Fitting a helical minibinder to a phage gp6-like head-tail connector protein

The chemical problem at this site on the phage gp6-like head-tail connector protein is to cover aliphatic and aromatic side chains, spread over helices and loops, while accommodating the polar groups among them. The binder is an 89-residue helical miniprotein.

Target: MEFATLDEVKHHLRYDDNDHDKILKIYLQTATLLVKNYITDEITNEMLPVLKTATLLMTGYFDDNRNSENGAEFGNFLPAPVRQILSPYRTPTI

Starting binder: SNSPAARAQRAYVKALALPASFVLLQVLDQNKGLPGGEYRALQERIREFMRQLRRAGDAGDHDRLVRIVERMLEALKSKDVREFLEIVQ

The predicted pose of the binder on its target:
Amino acid sequence: MEFATLDEVKHHLRYDDNDHDKILKIYLQTATLLVKNYITDEITNEMLPVLKTATLLMTGYFDDNRNSENGAEFGNFLPAPVRQILSPYRTPTI
Amino acid sequence: SNSPAARAQRAYVKALALPASFVLLQVLDQNKGLPGGEYRALQERIREFMRQLRRAGDAGDHDRLVRIVERMLEALKSKDVREFLEIVQ
Repeated sequence: MEFATLDEVKHHLRYDDNDHDKILKIYLQTATLLVKNYITDEITNEMLPVLKTATLLMTGYFDDNRNSENGAEFGNFLPAPVRQILSPYRTPTI
Repeated sequence: SNSPAARAQRAYVKALALPASFVLLQVLDQNKGLPGGEYRALQERIREFMRQLRRAGDAGDHDRLVRIVERMLEALKSKDVREFLEIVQ
């Protein structure tokens, strides 16, 4: 399940052609996986707008950072804005 | 090569590196319960793959690396670690 559509990603990133659809689909799939794995709560319909926003922010992070030298660090690798909007849906670690 | 097509392919492979590194780190985290030898083997395979992605300017196997990344993303949607390990071995 993806929390945004390709068209929403393209609108968010201001793409108006299809020349980049292949990489944008990968960004969307990867962003969805990362957001889904970051939350600990069961997904409910009330969460979907926030999950969409987090997913779109993550695709923006990928699109802004296409150079691998600016890639993720082992450990806590989600951008702070993404972590902040998802924090209500994490149960604190025991 | 500096043709427009070669530049586009190099740019595409470079653009895959960041999403792929996030996926690979998720696989490693999901498998931290493996016996230490298996965990270290997985970790080493992931590091080798990340090195290959960072060398995206190597024209030899760009299409293969793209296909492997796409297959990894599809396998991880099903949470099929065994299929993923076969891909990176």

The binder's first helix supplies most of the starting interface, from Tyr12 against target Lys22 and Ile23 to Leu28 against target Phe74. Between them, binder Phe22 sits among target Leu34, Met58, Tyr61, Phe62 and Phe77. All structures and binding changes here are computed, and none is confirmed by measurement. Each mutant is compared with the parent sequence, meaning the best design so far, and residues belong to the binder unless marked as the target's.

1. p.Leu16Val shortens a first-helix side chain that rests on target Ile23 and Ile26. Should the binder carry it, its predicted affinity will hold about steady. Valine keeps target Ile23 and loses Ile26, which Pro19 now reaches, perhaps in compensation. The parent sequence stays.

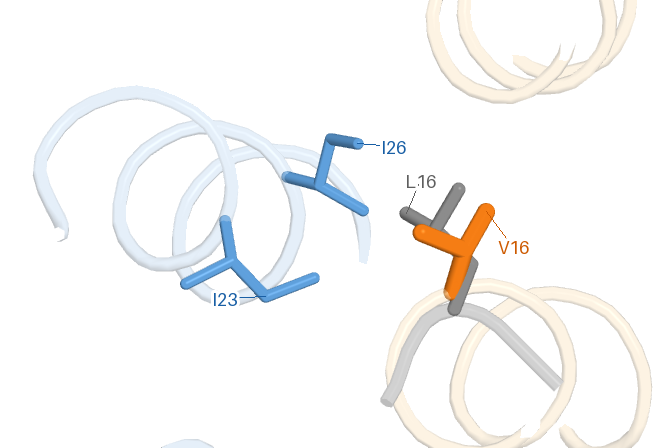
p.Leu16Val beside target Ile23 and Ile26, with the old side chain gray, the new one orange and target residues blue. Here and below, any dashes link polar atoms that lie close in one sampled model; the discussion ignores those that don't recur across predictions.

2. p.Ala15Leu/p.Leu18Ile alters two first-helix residues: Ala15 touches target Ile23 and Arg66, and Leu18 touches target Tyr61, Phe62, Asn65 and Gly71. If the pair goes ahead, the parent sequence is expected to remain the better binder. No reliable complex emerges. Extra bulk at 15 or branching near the backbone at 18 could spoil the fit, but the two cannot be separated.

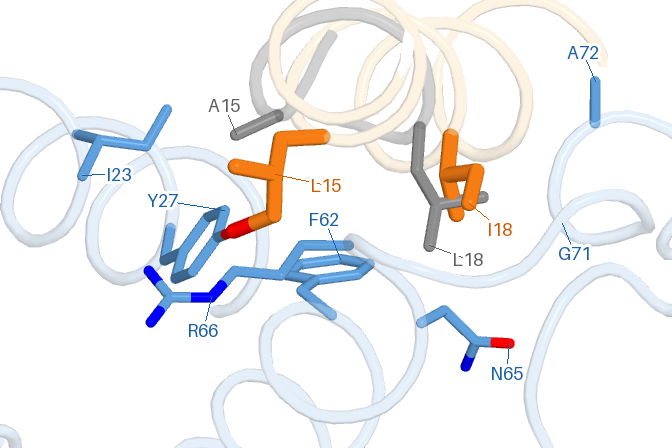
p.Ala15Leu/p.Leu18Ile near target Ile23, Phe62, Asn65 and Arg66.

3. p.Arg45Gln removes a positive charge from the second helix, where the arginine makes no lasting target contact. It is likely neutral for binding, relative to the parent sequence. Glutamine also stays clear of the target, although neighboring Ile46 picks up target Phe74. This charge seems dispensable, and the replacement is not kept.

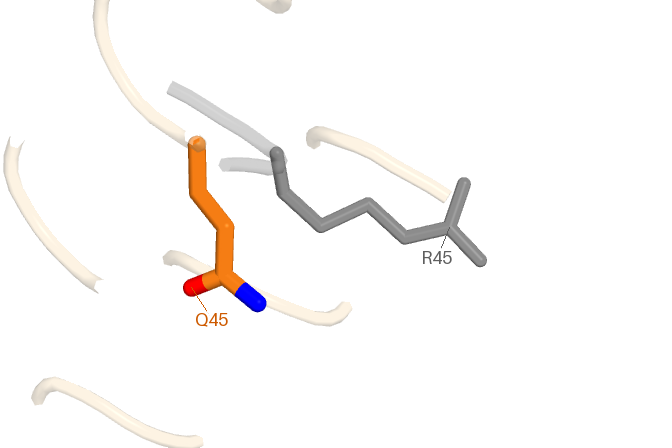
p.Arg45Gln, with no target residue near enough to draw.

4. p.Arg47Glu/p.Asp80Gly reverses a charge in the second helix and removes one in the fourth, neither in steady contact with the target. Per the model, the pair probably enhances recognition, and it becomes the parent sequence. The new residues make no steady contact either, but Val23 gains target Leu34 and Val69 gains target Ile26. The benefit may be indirect and cannot be assigned to either replacement.

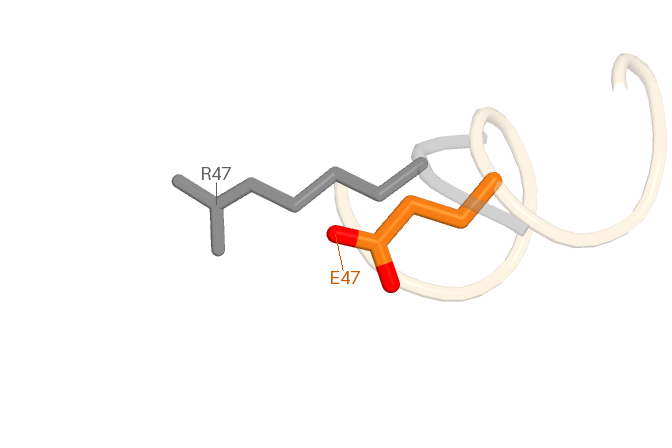
p.Arg47Glu, with no target residue within drawing range.

5. p.Ser21Phe puts an aromatic ring on the first helix, where serine has no consistent target contact. Variant p.Ser21Phe, modelled against the target, shows a large loss in affinity. The binder finds no dependable placement. This parent may accommodate the ring poorly, though there are no contacts to show why.

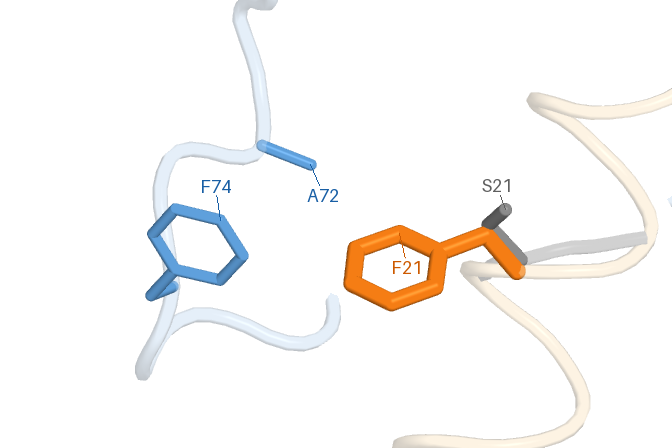
p.Ser21Phe near target Ala72 and Phe74.

6. p.Ser21Phe/p.Gln52Glu combines that ring with a new negative charge in the second helix. Neither original residue steadily touches the target. The pair leaves a much weaker predicted binder. Docking is again uncertain, so Glu52 does not rescue the ring in this background.

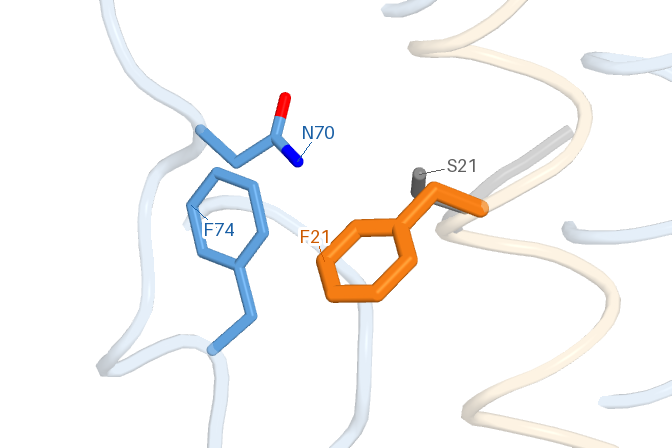
p.Ser21Phe near target Asn70 and Phe74.

7. p.Ala11Glu/p.Ser21Phe places the extra acid on the first helix, again replacing two residues without regular target contacts. Should the binder carry both, its computed affinity will fall sharply. No trustworthy complex forms. Since Phe21 alone does the same, this says little about Glu11.

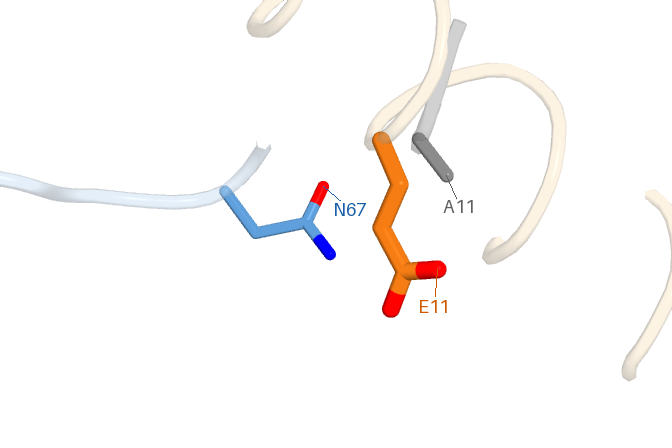
p.Ala11Glu near target Asn67.

8. p.Ala15Gly/p.Leu18Ile/p.Asp29Phe changes residues that now touch target Arg66 (Ala15), target Phe62 and Asn65 (Leu18), and target Phe77 (Asp29). If these go ahead, the parent sequence will be the far better binder in the model. The mutant has no convincing bound arrangement. Ile18 is shared with mutant 2 and is a suspect, but glycine can also loosen a helix, and Phe29 removes a charge.

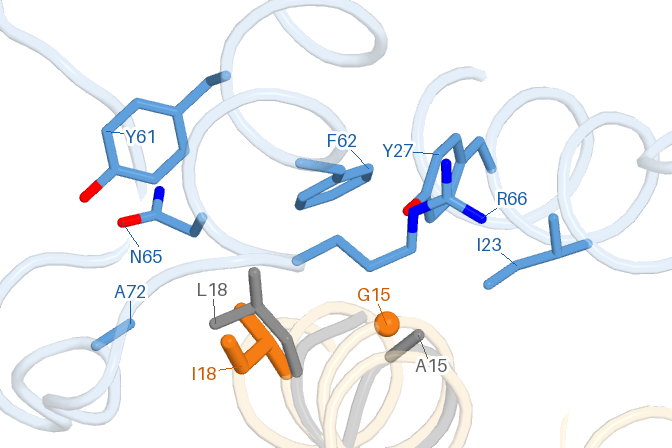
p.Ala15Gly/p.Leu18Ile near target Ile23, Tyr61, Phe62, Asn65 and Arg66.

9. p.Leu18Arg/p.Ser21Thr/p.Leu42Met replaces the leucine lying against target Phe62 and Asn65, plus two residues without stable target contacts. The set is likely detrimental to binding and is not kept. Arg18 hydrogen-bonds to the backbone of target Asn65 and touches target Ser68, but no longer covers Phe62. Thr21 and Met42 add no contacts, while Phe22 loses target Met58, and Val66 and Glu70 lose target Ile26. The hydrogen bond may be poor payment for lost nonpolar packing, though no replacement is tested alone.

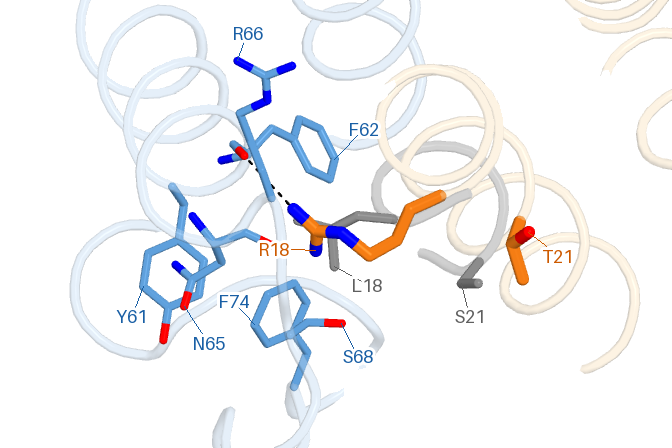
p.Leu18Arg/p.Ser21Thr near target Phe62, Asn65, Ser68 and Phe74.

10. p.Leu73Glu puts an acid in the third helix, where leucine packs against target Thr30. Per the model, it probably enhances recognition greatly, and it becomes the parent sequence. Glu73 has no steady target contact, and the binder shifts position. Tyr12 gains target Lys22 and Ile26, and Gln26 gains target Phe77. In exchange, Leu16 loses target Ile23, Val23 loses target Leu34, and Gln26 gives up its hydrogen bond to target Asn37. Swapping a greasy contact for a water-loving side chain plausibly lets the binder settle into a better seat.

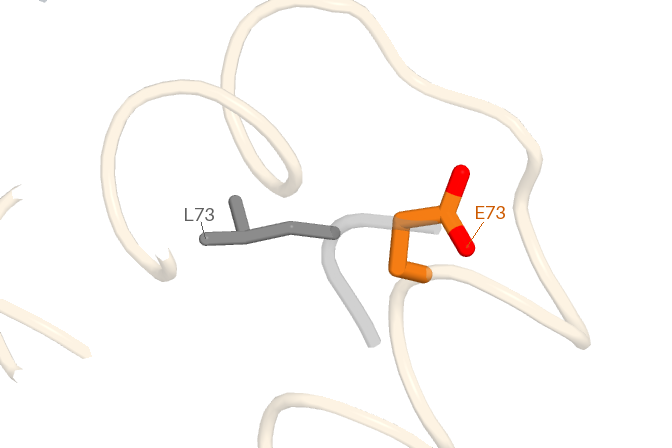
p.Leu73Glu, with the old binder laid onto the new pose and no target residue close enough to draw.

11. p.Val23Tyr enlarges a first-helix residue that only grazes target Thr30, Leu33 and Leu34. Modelled against the target, this variant shows a large loss in affinity. Tyrosine does pack against target Thr30 and Leu34, while Glu83 trades its hydrogen bond to target Asn37 for contact with target Leu33. The ring may act as a wedge in a space better suited to valine.

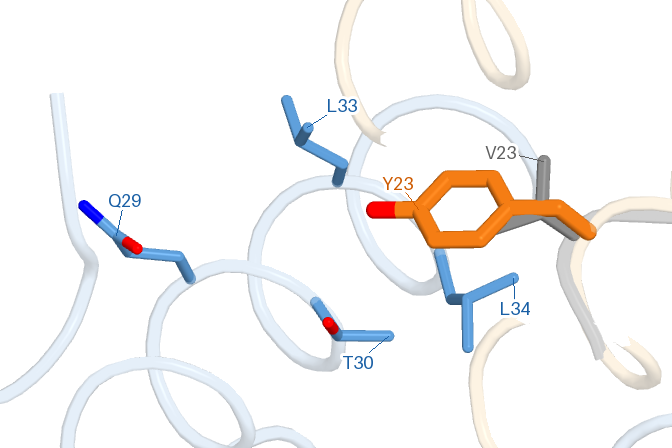
p.Val23Tyr beside target Gln29, Thr30, Leu33 and Leu34.

12. p.Phe84Thr removes a fourth-helix ring that lies on target Thr30. It leaves the binder much weaker by prediction. Threonine merely brushes target Leu33. Leu18 gains target Tyr27 but loses Asn65, Tyr12 loses target Ile23, and Lys14 loses target Asn67. These distant changes suggest that the ring helps position the first helix as well as covering target surface.

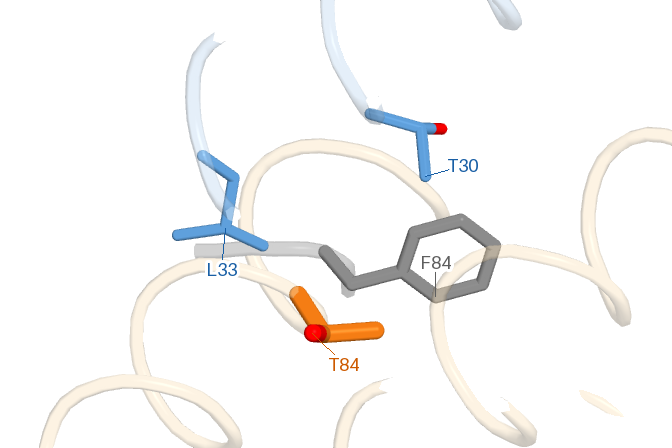
p.Phe84Thr beside target Thr30 and Leu33.

13. p.Leu16His/p.Gln26Trp/p.Ile87Val changes three interface residues. Leu16 touches target Ile26, and Ile87 touches target Ile26 and Gln29. Gln26 hydrogen-bonds to the backbone of target Leu34 and packs against that residue and target Asn37 and Phe77. Should the binder carry all three, its predicted affinity will drop steeply. No credible complex results. Losing the glutamine amide, adding a bulky ring or thinning the nonpolar cover on target Ile26 could each contribute.

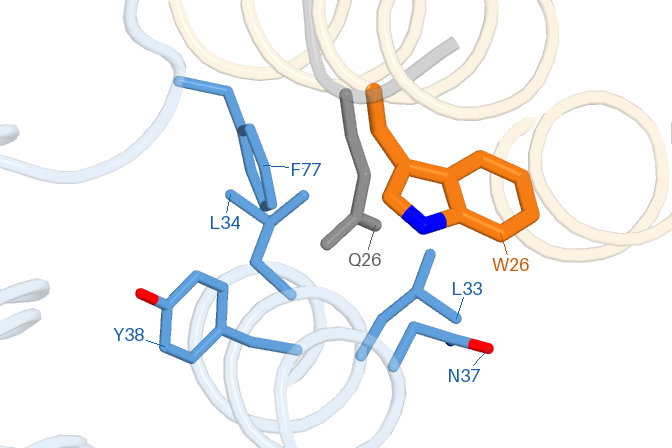
p.Gln26Trp among target Leu33, Leu34, Asn37, Tyr38 and Phe77.

14. p.Glu83Lys reverses the charge of a fourth-helix residue that hydrogen-bonds to target Asn37. If it goes ahead, the parent sequence is expected to be roughly matched as a binder, so it is not adopted. Lysine lies against target Leu33 instead. The hydrogen bond appears replaceable, perhaps by packing from lysine's hydrocarbon stem.

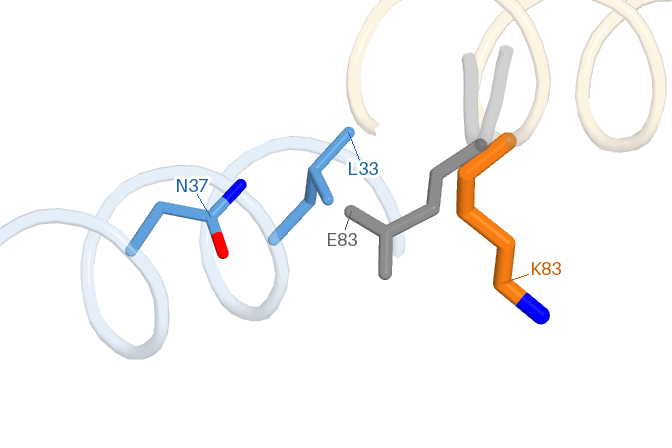
p.Glu83Lys beside target Leu33 and Asn37.

15. p.Pro19Thr/p.Glu47Ala/p.Gly80Ala replaces the proline nestled against target Tyr27, Thr30 and Phe62, a glutamate now touching target Phe74, and a glycine skimming target Leu33 and Asn37. The combination is likely very detrimental to binding. Thr19 keeps only target Thr30, Ala47 loses its contact, and Ala80 skims the same pair. Phe22 also loses target Ala72, and Leu25 loses target Phe74. Reduced packing on the target's rings is a plausible cause, though the blame cannot be divided.

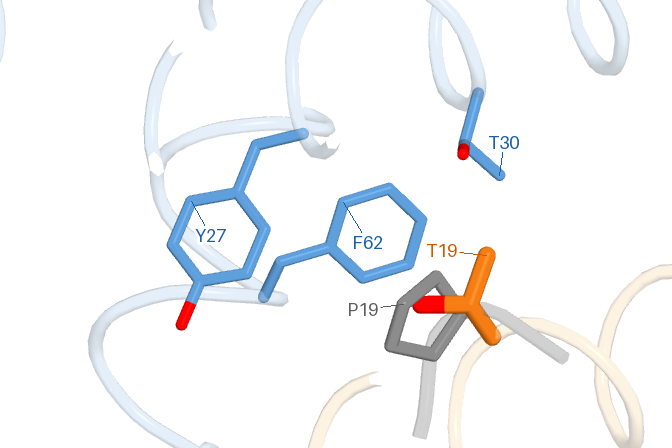
p.Pro19Thr beside target Tyr27, Thr30 and Phe62.

16. p.Ser21Phe/p.Gly57Ala/p.Leu65Phe changes a serine that now lightly touches target Ala72, and second- and third-helix residues without steady target contacts. Per the model, the set probably enhances recognition, and it becomes the parent sequence. Phe21 only grazes target Ser68 and Ala72, while Ala57 and Phe65 stay off the interface. Leu18 gains target Tyr61, Phe22 gains target Pro79 and Leu28 gains target Phe77, although Lys14 loses target Asn67 and Gln26 loses target Phe77. Unlike in mutants 5 to 7, Phe21 is tolerated, possibly because of the shift that came with Glu73 or because its new partners adjust the helical bundle. No single replacement can claim the gain.

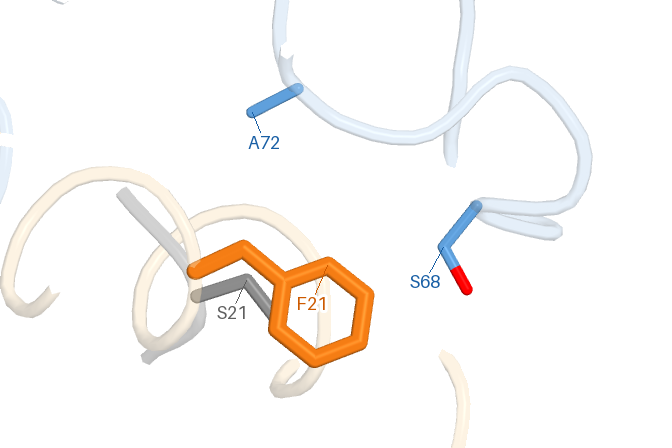
p.Ser21Phe beside target Ser68 and Ala72.

17. p.Leu16Ile moves the branch point of a side chain resting on target Ile26. It leaves a weaker predicted binder and is not kept. Isoleucine retains that contact, Ala15 gains a backbone hydrogen bond to target Tyr27, and Gln26 regains target Phe77, but Leu18 loses target Tyr61 and Leu28 loses target Phe77. The helix may be nudged out of place. Valine branches similarly and was neutral in the starting design, so size or background probably matters too.

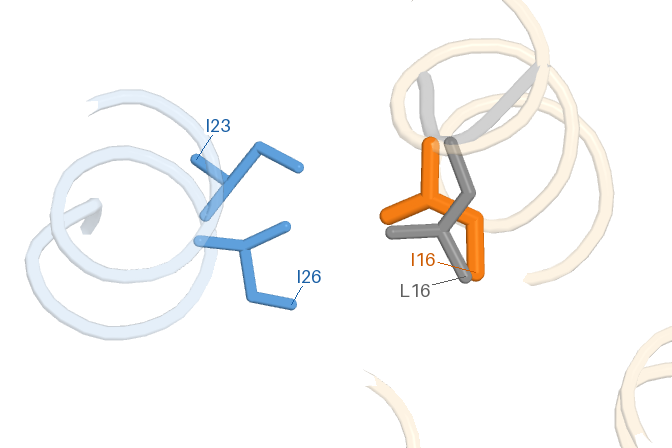
p.Leu16Ile beside target Ile23 and Ile26.

The best design is mutant 16, which carries p.Ser21Phe/p.Arg47Glu/p.Gly57Ala/p.Leu65Phe/p.Leu73Glu/p.Asp80Gly. It has a confidently modelled interface and is predicted to bind far better than the start.

Final binder: SNSPAARAQRAYVKALALPAFFVLLQVLDQNKGLPGGEYRALQERIEEFMRQLRRAADAGDHDRFVRIVERMEEALKSKGVREFLEIVQ

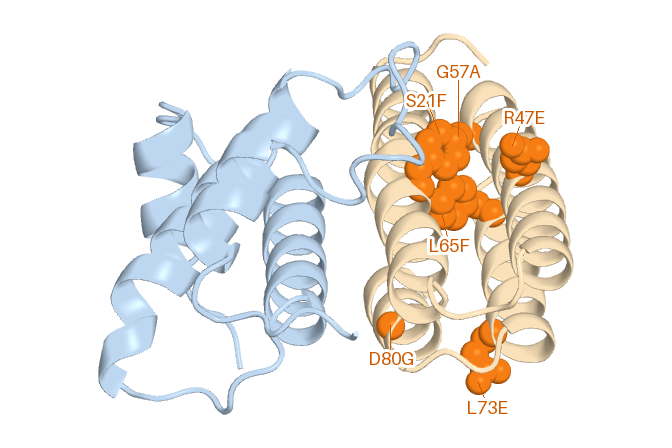
The final complex, with the target pale blue, the binder pale orange and side chains that differ from the start as orange spheres.

For this target, the predictions favor a largely nonpolar face on the first helix. Tyr12 and Leu16 cover target Ile26, with small Ala15 against target Ile23. Leu18, Pro19 and aromatic Phe22 fit the cluster of target Tyr27, Tyr61, Phe62 and Phe77, while Leu25 and Leu28 meet target Phe74 and Phe77. The fourth helix contributes a large ring at 84 over target Thr30, and Ile87 against target Ile26.

Polar contacts complete the modelled interface: Gln26 to the backbone of target Leu34, Asp29 to target Arg90, Arg54 to target Ser68, and Glu83 to target Lys36 and Asn37, although position 83 tolerated lysine in an earlier parent. At 73, the predictions prefer glutamate off the interface to leucine on it.

They argue against tyrosine at 23, threonine at 84 and isoleucine at 16. Replacements at 15, 18, 19 and 26 also fare badly, but were tested only in combinations. Phe21 is favored only as part of the final set, so it should not be transplanted alone.